Interviewer: A lone tryptophan stands out at this site, set in a strand of the target, a Cupin 2 conserved barrel domain-containing protein from Pseudomonadota. The target sequence is: MSKAIRRVVSGHNAEGKSAFILDGPAPHTYTRGPGSAVVTELWETRSTPADNRGDEDPTNHPYRLPPPRGGSVFRVIEYPPDSQRLAALERERSAHDDGSGRGAALDRGNPRHPGFHKTSSLDYVIVLSGEIYALMEEGEVLLRTGDVLVQRGTNHAWSNRAEEPAYLAFVLIDAQPL

Our 65-residue minibinder starts as: DIDWDDPDDPDDLFQALLDEAYEENGDSPQELYFFLLDIYDEYGDNPEVVEILRRAYYVFVFPPV

Modelled complex:
């Protein structure tokens, strides 16, 4: 288990005054296992404009990579070094092979990196610590602590070629299809 | 639920697929994978459906990003 993320949330108390309604380790993390990335869910919205009423924690649901339709999701992802993460990805891919050939139709991997994917979202990304390569189908860039990326629904992958984990903050905003 | 025979925006179909898969299977990668394979068994001759299934596979069965 990696570093716990402290989450502090503002709201209103019973008297209607501004107050902190949550403060502690964010309770919802997701990982596929040792060596895989670790996702910590921080918040989400289900409409735009966002609905700030109520005291419910909207992260109380199973992990979903894309944001809700019309909404957004805020999370931190820890990316272990590729030396660990690529082996974990390959173990997961191999564990799903049932010999029938059906899985091969779905799992056609990108030869540059097995993590290539896209969502219909606009993503604001900040590197909180460490460094990581952002890979597009054409080109790649190294992002260091404090660098930012705006991802506009593009097919991409993350490659941590360093020896330490990278921590990235993400805000994914539901976006219109291209 | 999802009408794979009635054309719709591929991104809308993809989102509907994710919502249904998570509702029925939670965050179990194996159960999510078998859910996709069940659709593939019925609609795998339709390349547009297969592409939506591939996208879903890389979102919730294979690696997170």
């Amino acid at each position: 288990m990696s570093k716990a993320i402290r989450r502090v949330v503002s709201g209103h108390n019973a008297e209607g005054k501004s107050a902190f309604i949550l403060d502690g380790p964010a309770p919802h993390t997701y990982t596929r296992g040792p060596g895989s990335a670790v996702v910590t869910e921080l918040w989400e919205t289900r409409s735009t404009p966002a609905d700030n009423r109520g005291d419910e924690d909207p992260t109380n649901h199973p992990y979903r990579l894309p944001p809700p339709r019309g909404g957004s999701v805020f999370r931190v992802i820890e990316y272990p070094p590729d030396s660990q993460r690529l082996a974990a990805l390959e173990r997961e891919r191999s564990a799903h092979d049932d010999g029938s050939g059906r899985g091969a139709a779905l799992d056609r991997g990108n030869p540059r990196h097995p993590g290539f994917h896209k969502t219909s979202s606009l993503d604001y990304v900040i590197v909180l610590s460490g460094e990581i390569y952002a890979l597009m189908e054409e080109g790649e860039v190294l992002l260091r602590t404090g660098d930012v990326l705006v991802q506009r629904g593009t097919n991409h992958a993350w490659s941590n070629r360093a020896e330490e984990p990278a921590y990235l903050a993400f805000v994914l905003i539901d976006a219109q299809p291209l | 639920d999802i009408d794979w025979d009635d054309p719709d925006d591929p991104d809308d179909l993809f989102q509907a697929l994710l919502d249904e898969a998570y509702e029925e299977n939670g965050d179990s990668p194996q159960e999510l994978y078998f859910f996709l394979l069940d659709i593939y068994d019925e609609y795998g001759d339709n390349p547009e459906v297969v592409e939506i299934l591939r996208r879903a596979y890389y979102v919730f069965v294979f690696p997170p990003v």

Designer: Every structure and effect here is predicted, and none rests on a binding measurement.

Interviewer: Each trial mutates the best binder so far, the parent sequence. Is the F62Y, V65A variant a stronger binder than its parent, or a weaker one?

Designer: Neither; it is predicted to bind equivalently. The mutations add a hydroxyl in helix 3 and trim the tail, but neither design settles reliably on the target, so there are no contacts to compare. The parent stays.

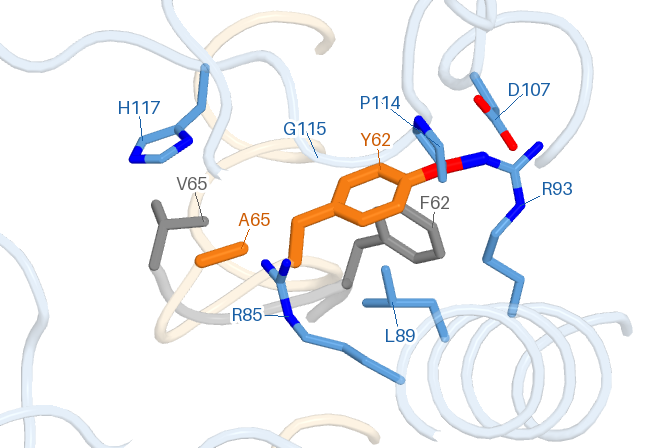
Binder mutations F62Y and V65A near target L89, R93 and H117, with old side chains gray, new ones orange and target residues blue. Dashes in these pictures mark polar contacts in a single prediction; the text goes by what most predictions agree on, which may be fewer bonds.

Interviewer: Compare the D12N, Y33W, V61A variant with the parent sequence. Which binds more tightly?

Designer: They look equivalent in the prediction. Removing a charge in helix 1, enlarging a ring in helix 2 and shortening a side chain in helix 3 leave the binder's placement uncertain. We keep the parent.

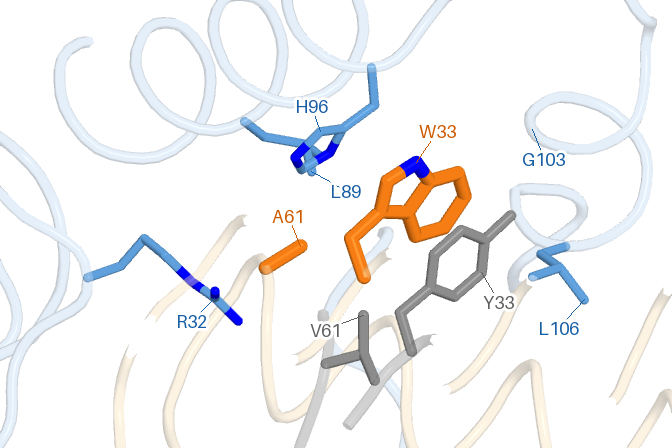
Y33W and V61A with target R32, H96 and L106.

Interviewer: Does the R55D, F62Y variant bind more tightly?

Designer: Yes, it is predicted to, and both mutations carry forward. A defined pose appears, with binder D55 in helix 3 forming a salt bridge to target R108. Binder Y62 rests against target L89 and R93 and hydrogen-bonds to the latter. Since F62Y brings no gain alongside V65A, the charge reversal may matter, replacing likely repulsion with attraction, but it is not tested alone.

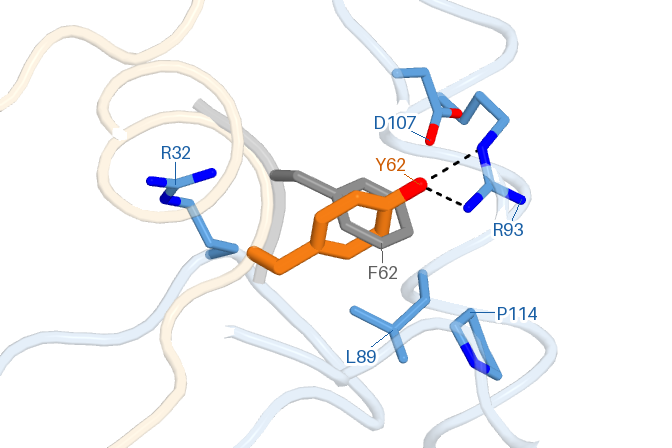
F62Y with target L89, R93 and D107.

Interviewer: Could D19V, V50Y and P64W cost the binder some grip?

Designer: Yes, the predicted grip loosens sharply, and the parent stays. Binder D19 in helix 1 has a salt bridge to target R64 that valine cannot make. Binder V50 only grazes target A105, and P64 in the tail grazes target L65, Y79 and R85. The variant has no dependable pose, perhaps through the lost charge, the bulky rings, or both.

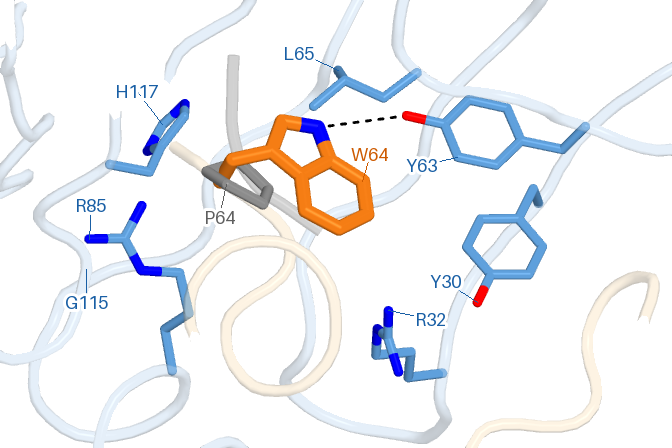
P64W with target L65, R85 and H117.

Interviewer: Is the pair Q15R and P29T neutral for binding?

Designer: No, it is predicted to be beneficial, and becomes the parent sequence. Binder Q15 in helix 1 hardly reaches the target, whereas arginine forms a salt bridge to target D174 and lies against R69, S120 and P177, despite R69's like charge. In helix 2, threonine keeps proline's contact with target R32, adds a hydrogen bond to it and reaches H96. Either mutation could contribute.

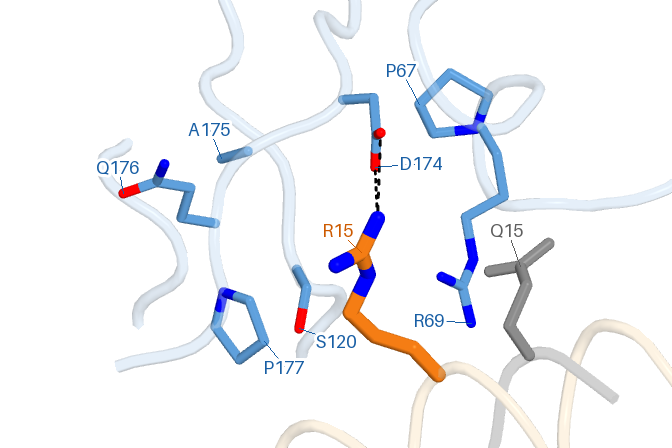
Q15R with target R69, S120, D174 and P177.

Interviewer: How does the A16S, E51R variant fare?

Designer: It fares worse in the prediction, so we drop it. Binder S16 hydrogen-bonds to target R69, which alanine only brushes. But binder E51 in helix 3 gives up its salt bridge to target R108, and the new arginine finds no steady partner. The lost charge pairing plausibly outweighs the new bond.

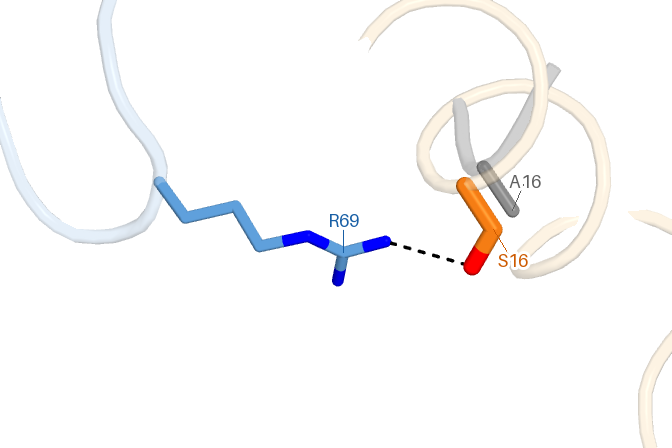
A16S beside target R69.

Interviewer: Do R15F and L36E make a stronger binder or a weaker one?

Designer: A much weaker one by prediction, with no reliable placement, so the parent stands. Phenylalanine cannot replace binder R15's salt bridge to target D174. In helix 2, glutamate puts a charge where binder L36 meets the hydrophobic L106 of the target. Either could be damaging.

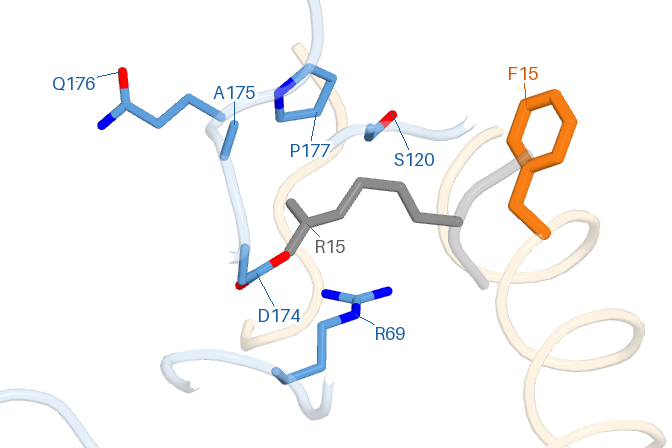
R15F laid onto the earlier design's pose, with target R69, D174 and P177.

Interviewer: Which binds more tightly, the D12E, Y58N variant or the parent sequence?

Designer: The variant is predicted to, and we adopt it. Binder D12 leans on target P177, while the longer glutamate reaches a salt bridge with target R69. In helix 3, binder Y58 hydrogen-bonds to target D107 and the backbone of R108 and G109. Asparagine trades those for a bond to the target's F116 backbone and stays against H117. The credit cannot be divided.

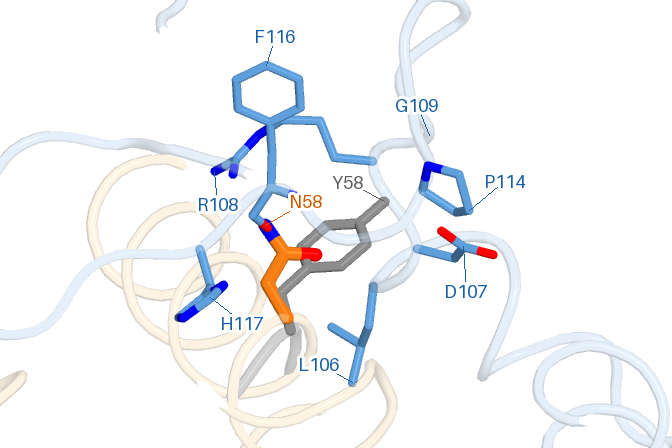
Y58N with target D107, R108, F116 and H117.

Interviewer: Do L37Q, N58M and P64I tighten binding?

Designer: No; predicted binding is far weaker, the pose becomes uncertain, and we discard them. In the parent, binder L37 lies along target R102, N58 bonds to the target's F116 backbone, and P64 sits against target A37 and V39. Methionine lacks asparagine's hydrogen-bonding amide, but the other mutations alter packing too, so the cause is unresolved.

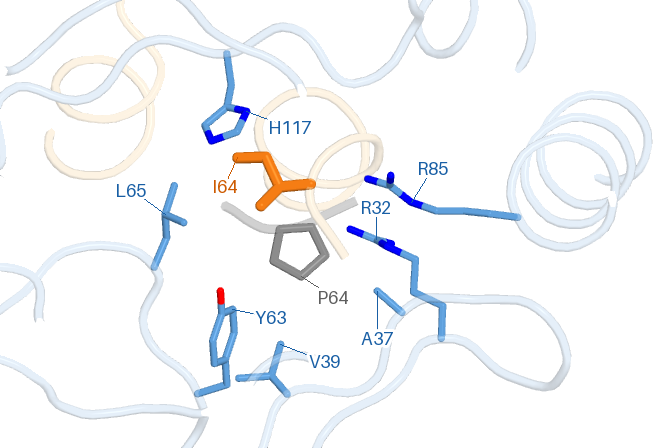
P64I with target A37, V39 and L65.

Interviewer: Could D19N and Y22K loosen the grip?

Designer: Yes, severely in the model, which no longer places the binder with confidence. Both are in helix 1. Binder D19 pairs with target R64 and R69, while Y22 lies over target R64 and P66 and bonds to the L65 backbone. Removing an acid and adding a lysine probably suits this positive patch poorly. The parent remains.

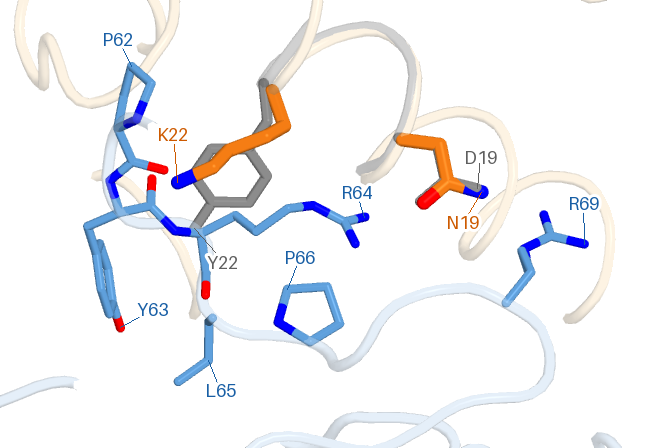
D19N and Y22K laid onto the earlier design's pose, with target R64, P66 and R69.

Interviewer: Are V61M and P63G neutral?

Designer: No, they are predicted to help, and both are kept. At the end of helix 3, methionine retains valine's backbone hydrogen bond to target R32 and stretches to target E92 and H96. In the tail, glycine touches the target only lightly, as proline does. Extra packing may explain the gain, though a more flexible tail could also contribute.

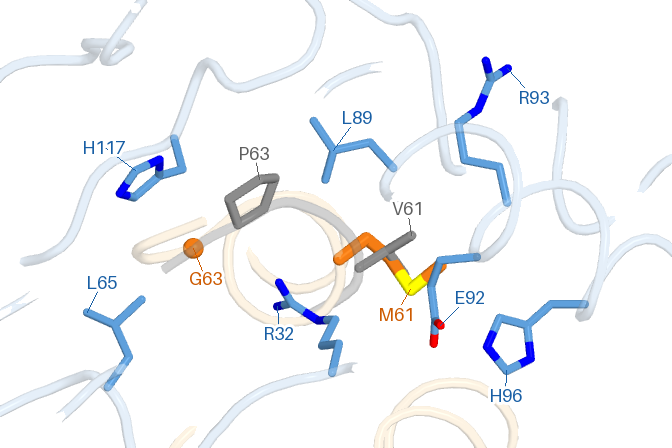
V61M and P63G with target R32, E92 and H96.

Interviewer: How does the E51D, R54K variant compare?

Designer: It is predicted to fare about equally, so the parent stays. Binder E51 by now only skims target R108, whereas aspartate makes a salt bridge and a backbone hydrogen bond to it. Lysine keeps binder R54's packing against target L106 and R108 but loses its bond to the A105 backbone. Gains and losses may cancel.

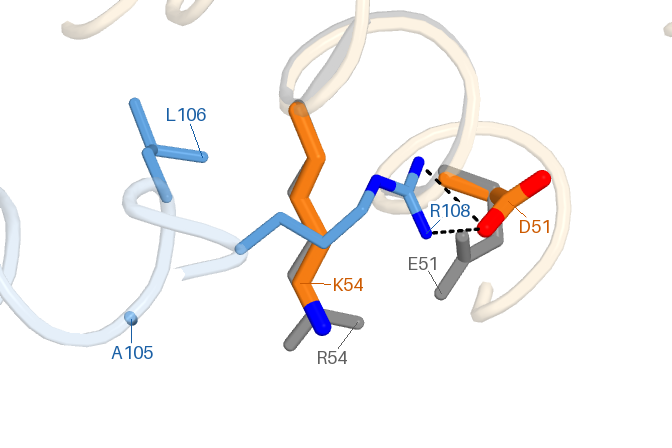
E51D and R54K with target A105, L106 and R108.

Interviewer: Is the R15H, Y57M variant stronger or weaker?

Designer: Weaker, as modelled, and it is set aside. Histidine still touches target R69 and S120 but lacks arginine's salt bridge to D174 and contact with P177. In helix 3, methionine keeps tyrosine's contact with target L106 but loses D107, as does binder Y62. The shorter, mostly neutral histidine probably serves D174 poorly, though either mutation may carry the cost.

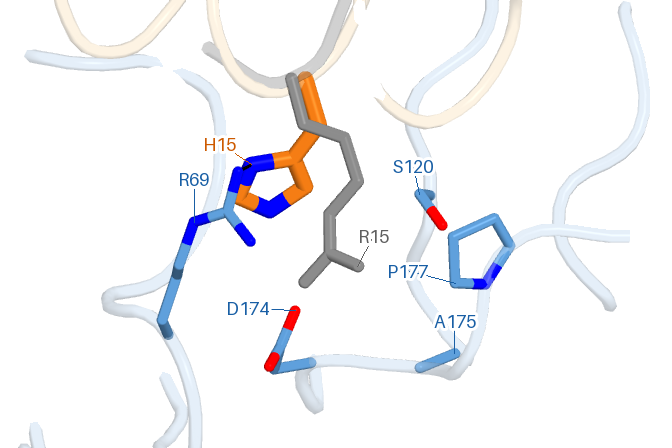
R15H with target R69, S120 and D174.

Interviewer: Between the E51W, F60W variant and the parent sequence, which binds more tightly?

Designer: The parent, by a wide predicted margin, so we retain it. Binder W51 lies against target R108 more fully than glutamate, and W60 keeps phenylalanine's backbone bond to target R32. These local contacts do not explain the drop. Farther away, binder D19 loses its salt bridge to target R69, and binder R15 leaves target S120 and P177, so the larger rings may disturb the overall fit.

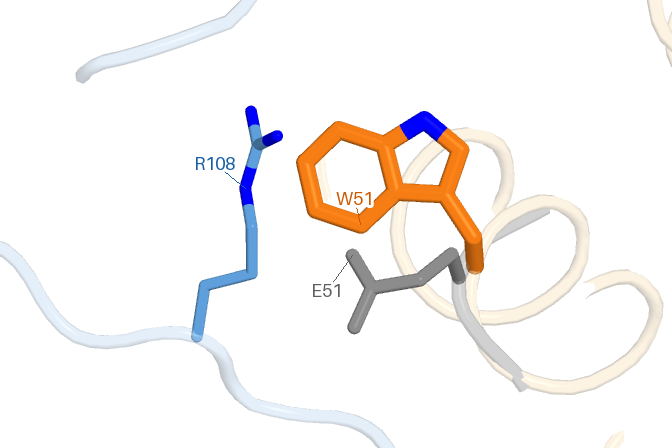
E51W beside target R108.

Interviewer: Does the E12Q, D41E variant bind more tightly?

Designer: No; predicted binding is weaker, and neither is kept. Uncharged glutamine turns binder E12's salt bridge with target R69 into a glancing touch. In helix 2, glutamate preserves binder D41's salt bridge to target R102 but not its close packing, and binder Y40 also loses R102. Both charge and side-chain length may matter.

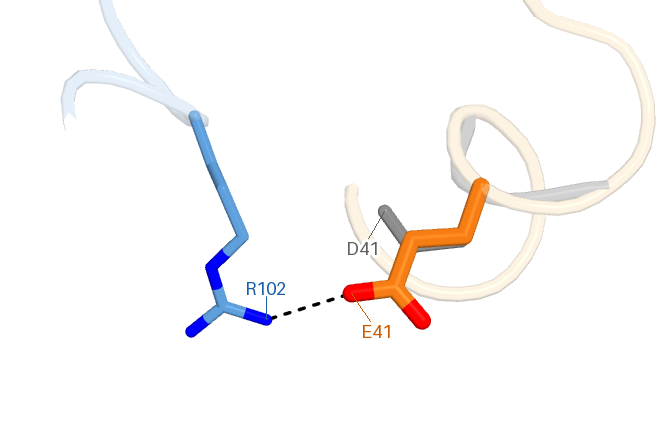
D41E beside target R102.

Interviewer: Could G63D and P64K cost some grip?

Designer: Yes, a great deal in the prediction, so the parent stays. Binder D63 gains a salt bridge to target R85, where glycine makes only faint contacts. But lysine abandons the hydrophobic target V39, L65 and I77 that proline touches, bonding instead to the P114 and F116 backbone. The pose shifts, and binder D19 loses target R69. The new polar contacts apparently fail to repay those losses.

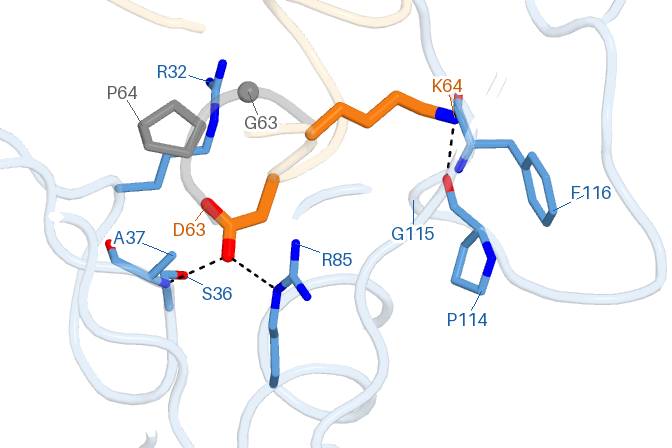
G63D and P64K with target A37, R85 and F116, the old binder laid onto the new pose.

Interviewer: Are Y33V and N58R neutral for binding?

Designer: Yes, they are predicted to be neutral together, and the parent is unchanged. Valine loses binder Y33's hold on target H96 and G103. Arginine, like asparagine, touches target H117, and it makes a salt bridge to D107 and bonds to the backbone of R108, P114 and F116. One mutation may offset the other.

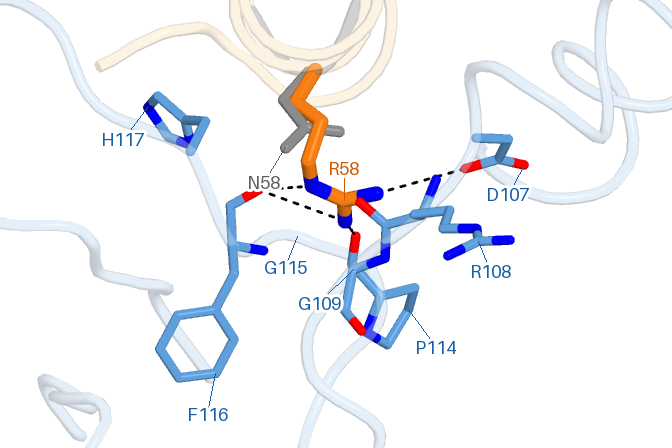
N58R with target D107, P114, F116 and H117.

Interviewer: How does the R54Q, P64V, V65S variant fare?

Designer: It fares better in the prediction, and all are kept. Glutamine preserves binder R54's contacts and adds a hydrogen bond to target R108, while removing a like charge. Binder V64 nestles among target A37, V39, I77 and Y79, where proline meets V39, L65 and I77. Binder V65 has only light contacts, but serine bonds to target R75, rests against F170, and uses its backbone to bond to H117, H156 and that tryptophan, W158. The tail seems better anchored, though no mutation is isolated.

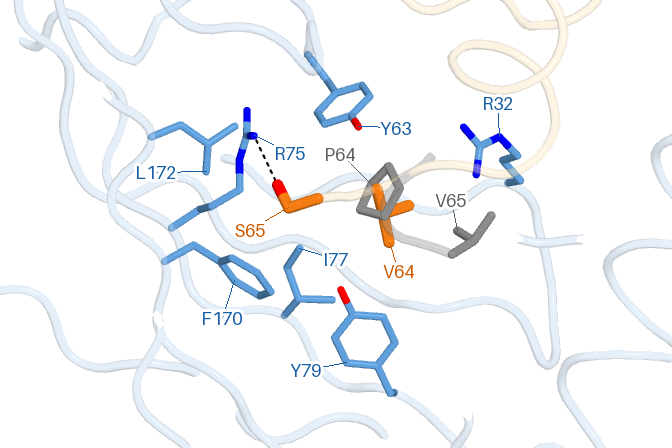
P64V and V65S with target R75, I77, Y79 and F170, the old binder laid onto the new pose.

Interviewer: Which design is best overall?

Designer: That variant, which has a confidently modelled interface and is predicted to bind far better than the start: DIDWDDPDDPDELFRALLDEAYEENGDSTQELYFFLLDIYDEYGDNPEVVEILQDAYNVFMYGVS

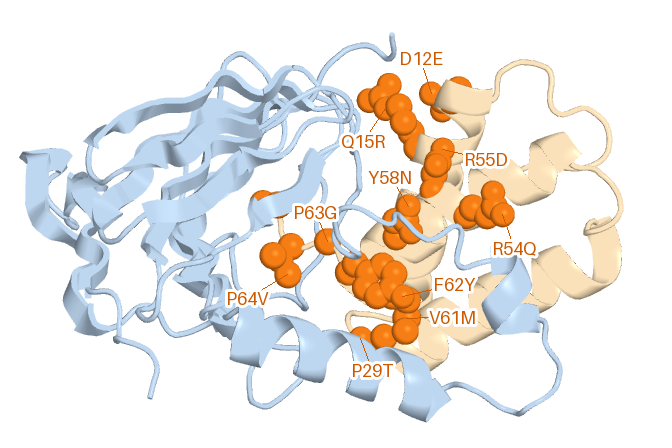
The whole final complex, with the target pale blue, the binder pale orange and side chains that differ from the start as orange spheres.

Interviewer: What does this target want from a binder?

Designer: The predictions favor acids facing its arginines: binder E12 and D19 at the target's R64 and R69 patch, D41 at R102, and D55 at R108 and K118. Binder R15 supplies the opposite charge for target D174.

They also favor nonpolar and aromatic packing, with binder Y22 against target P66, Y33 against H96, L36, Y40, L53 and Y57 around L106, and M61 and Y62 near R93 and L89. Hydrogen-bonding side chains suit binder positions 54 and 58. The tail does best with glycine at 63, a compact hydrophobic valine at 64 and a small polar serine at 65.

They disfavor variants that neutralize binder E12 or D19, replace R15, put a charge at 36, or place arginine or tryptophan at 51. Tryptophan, lysine and even isoleucine at 64 all appear in much poorer designs. Because these mutations come in groups, each individual preference remains an inference.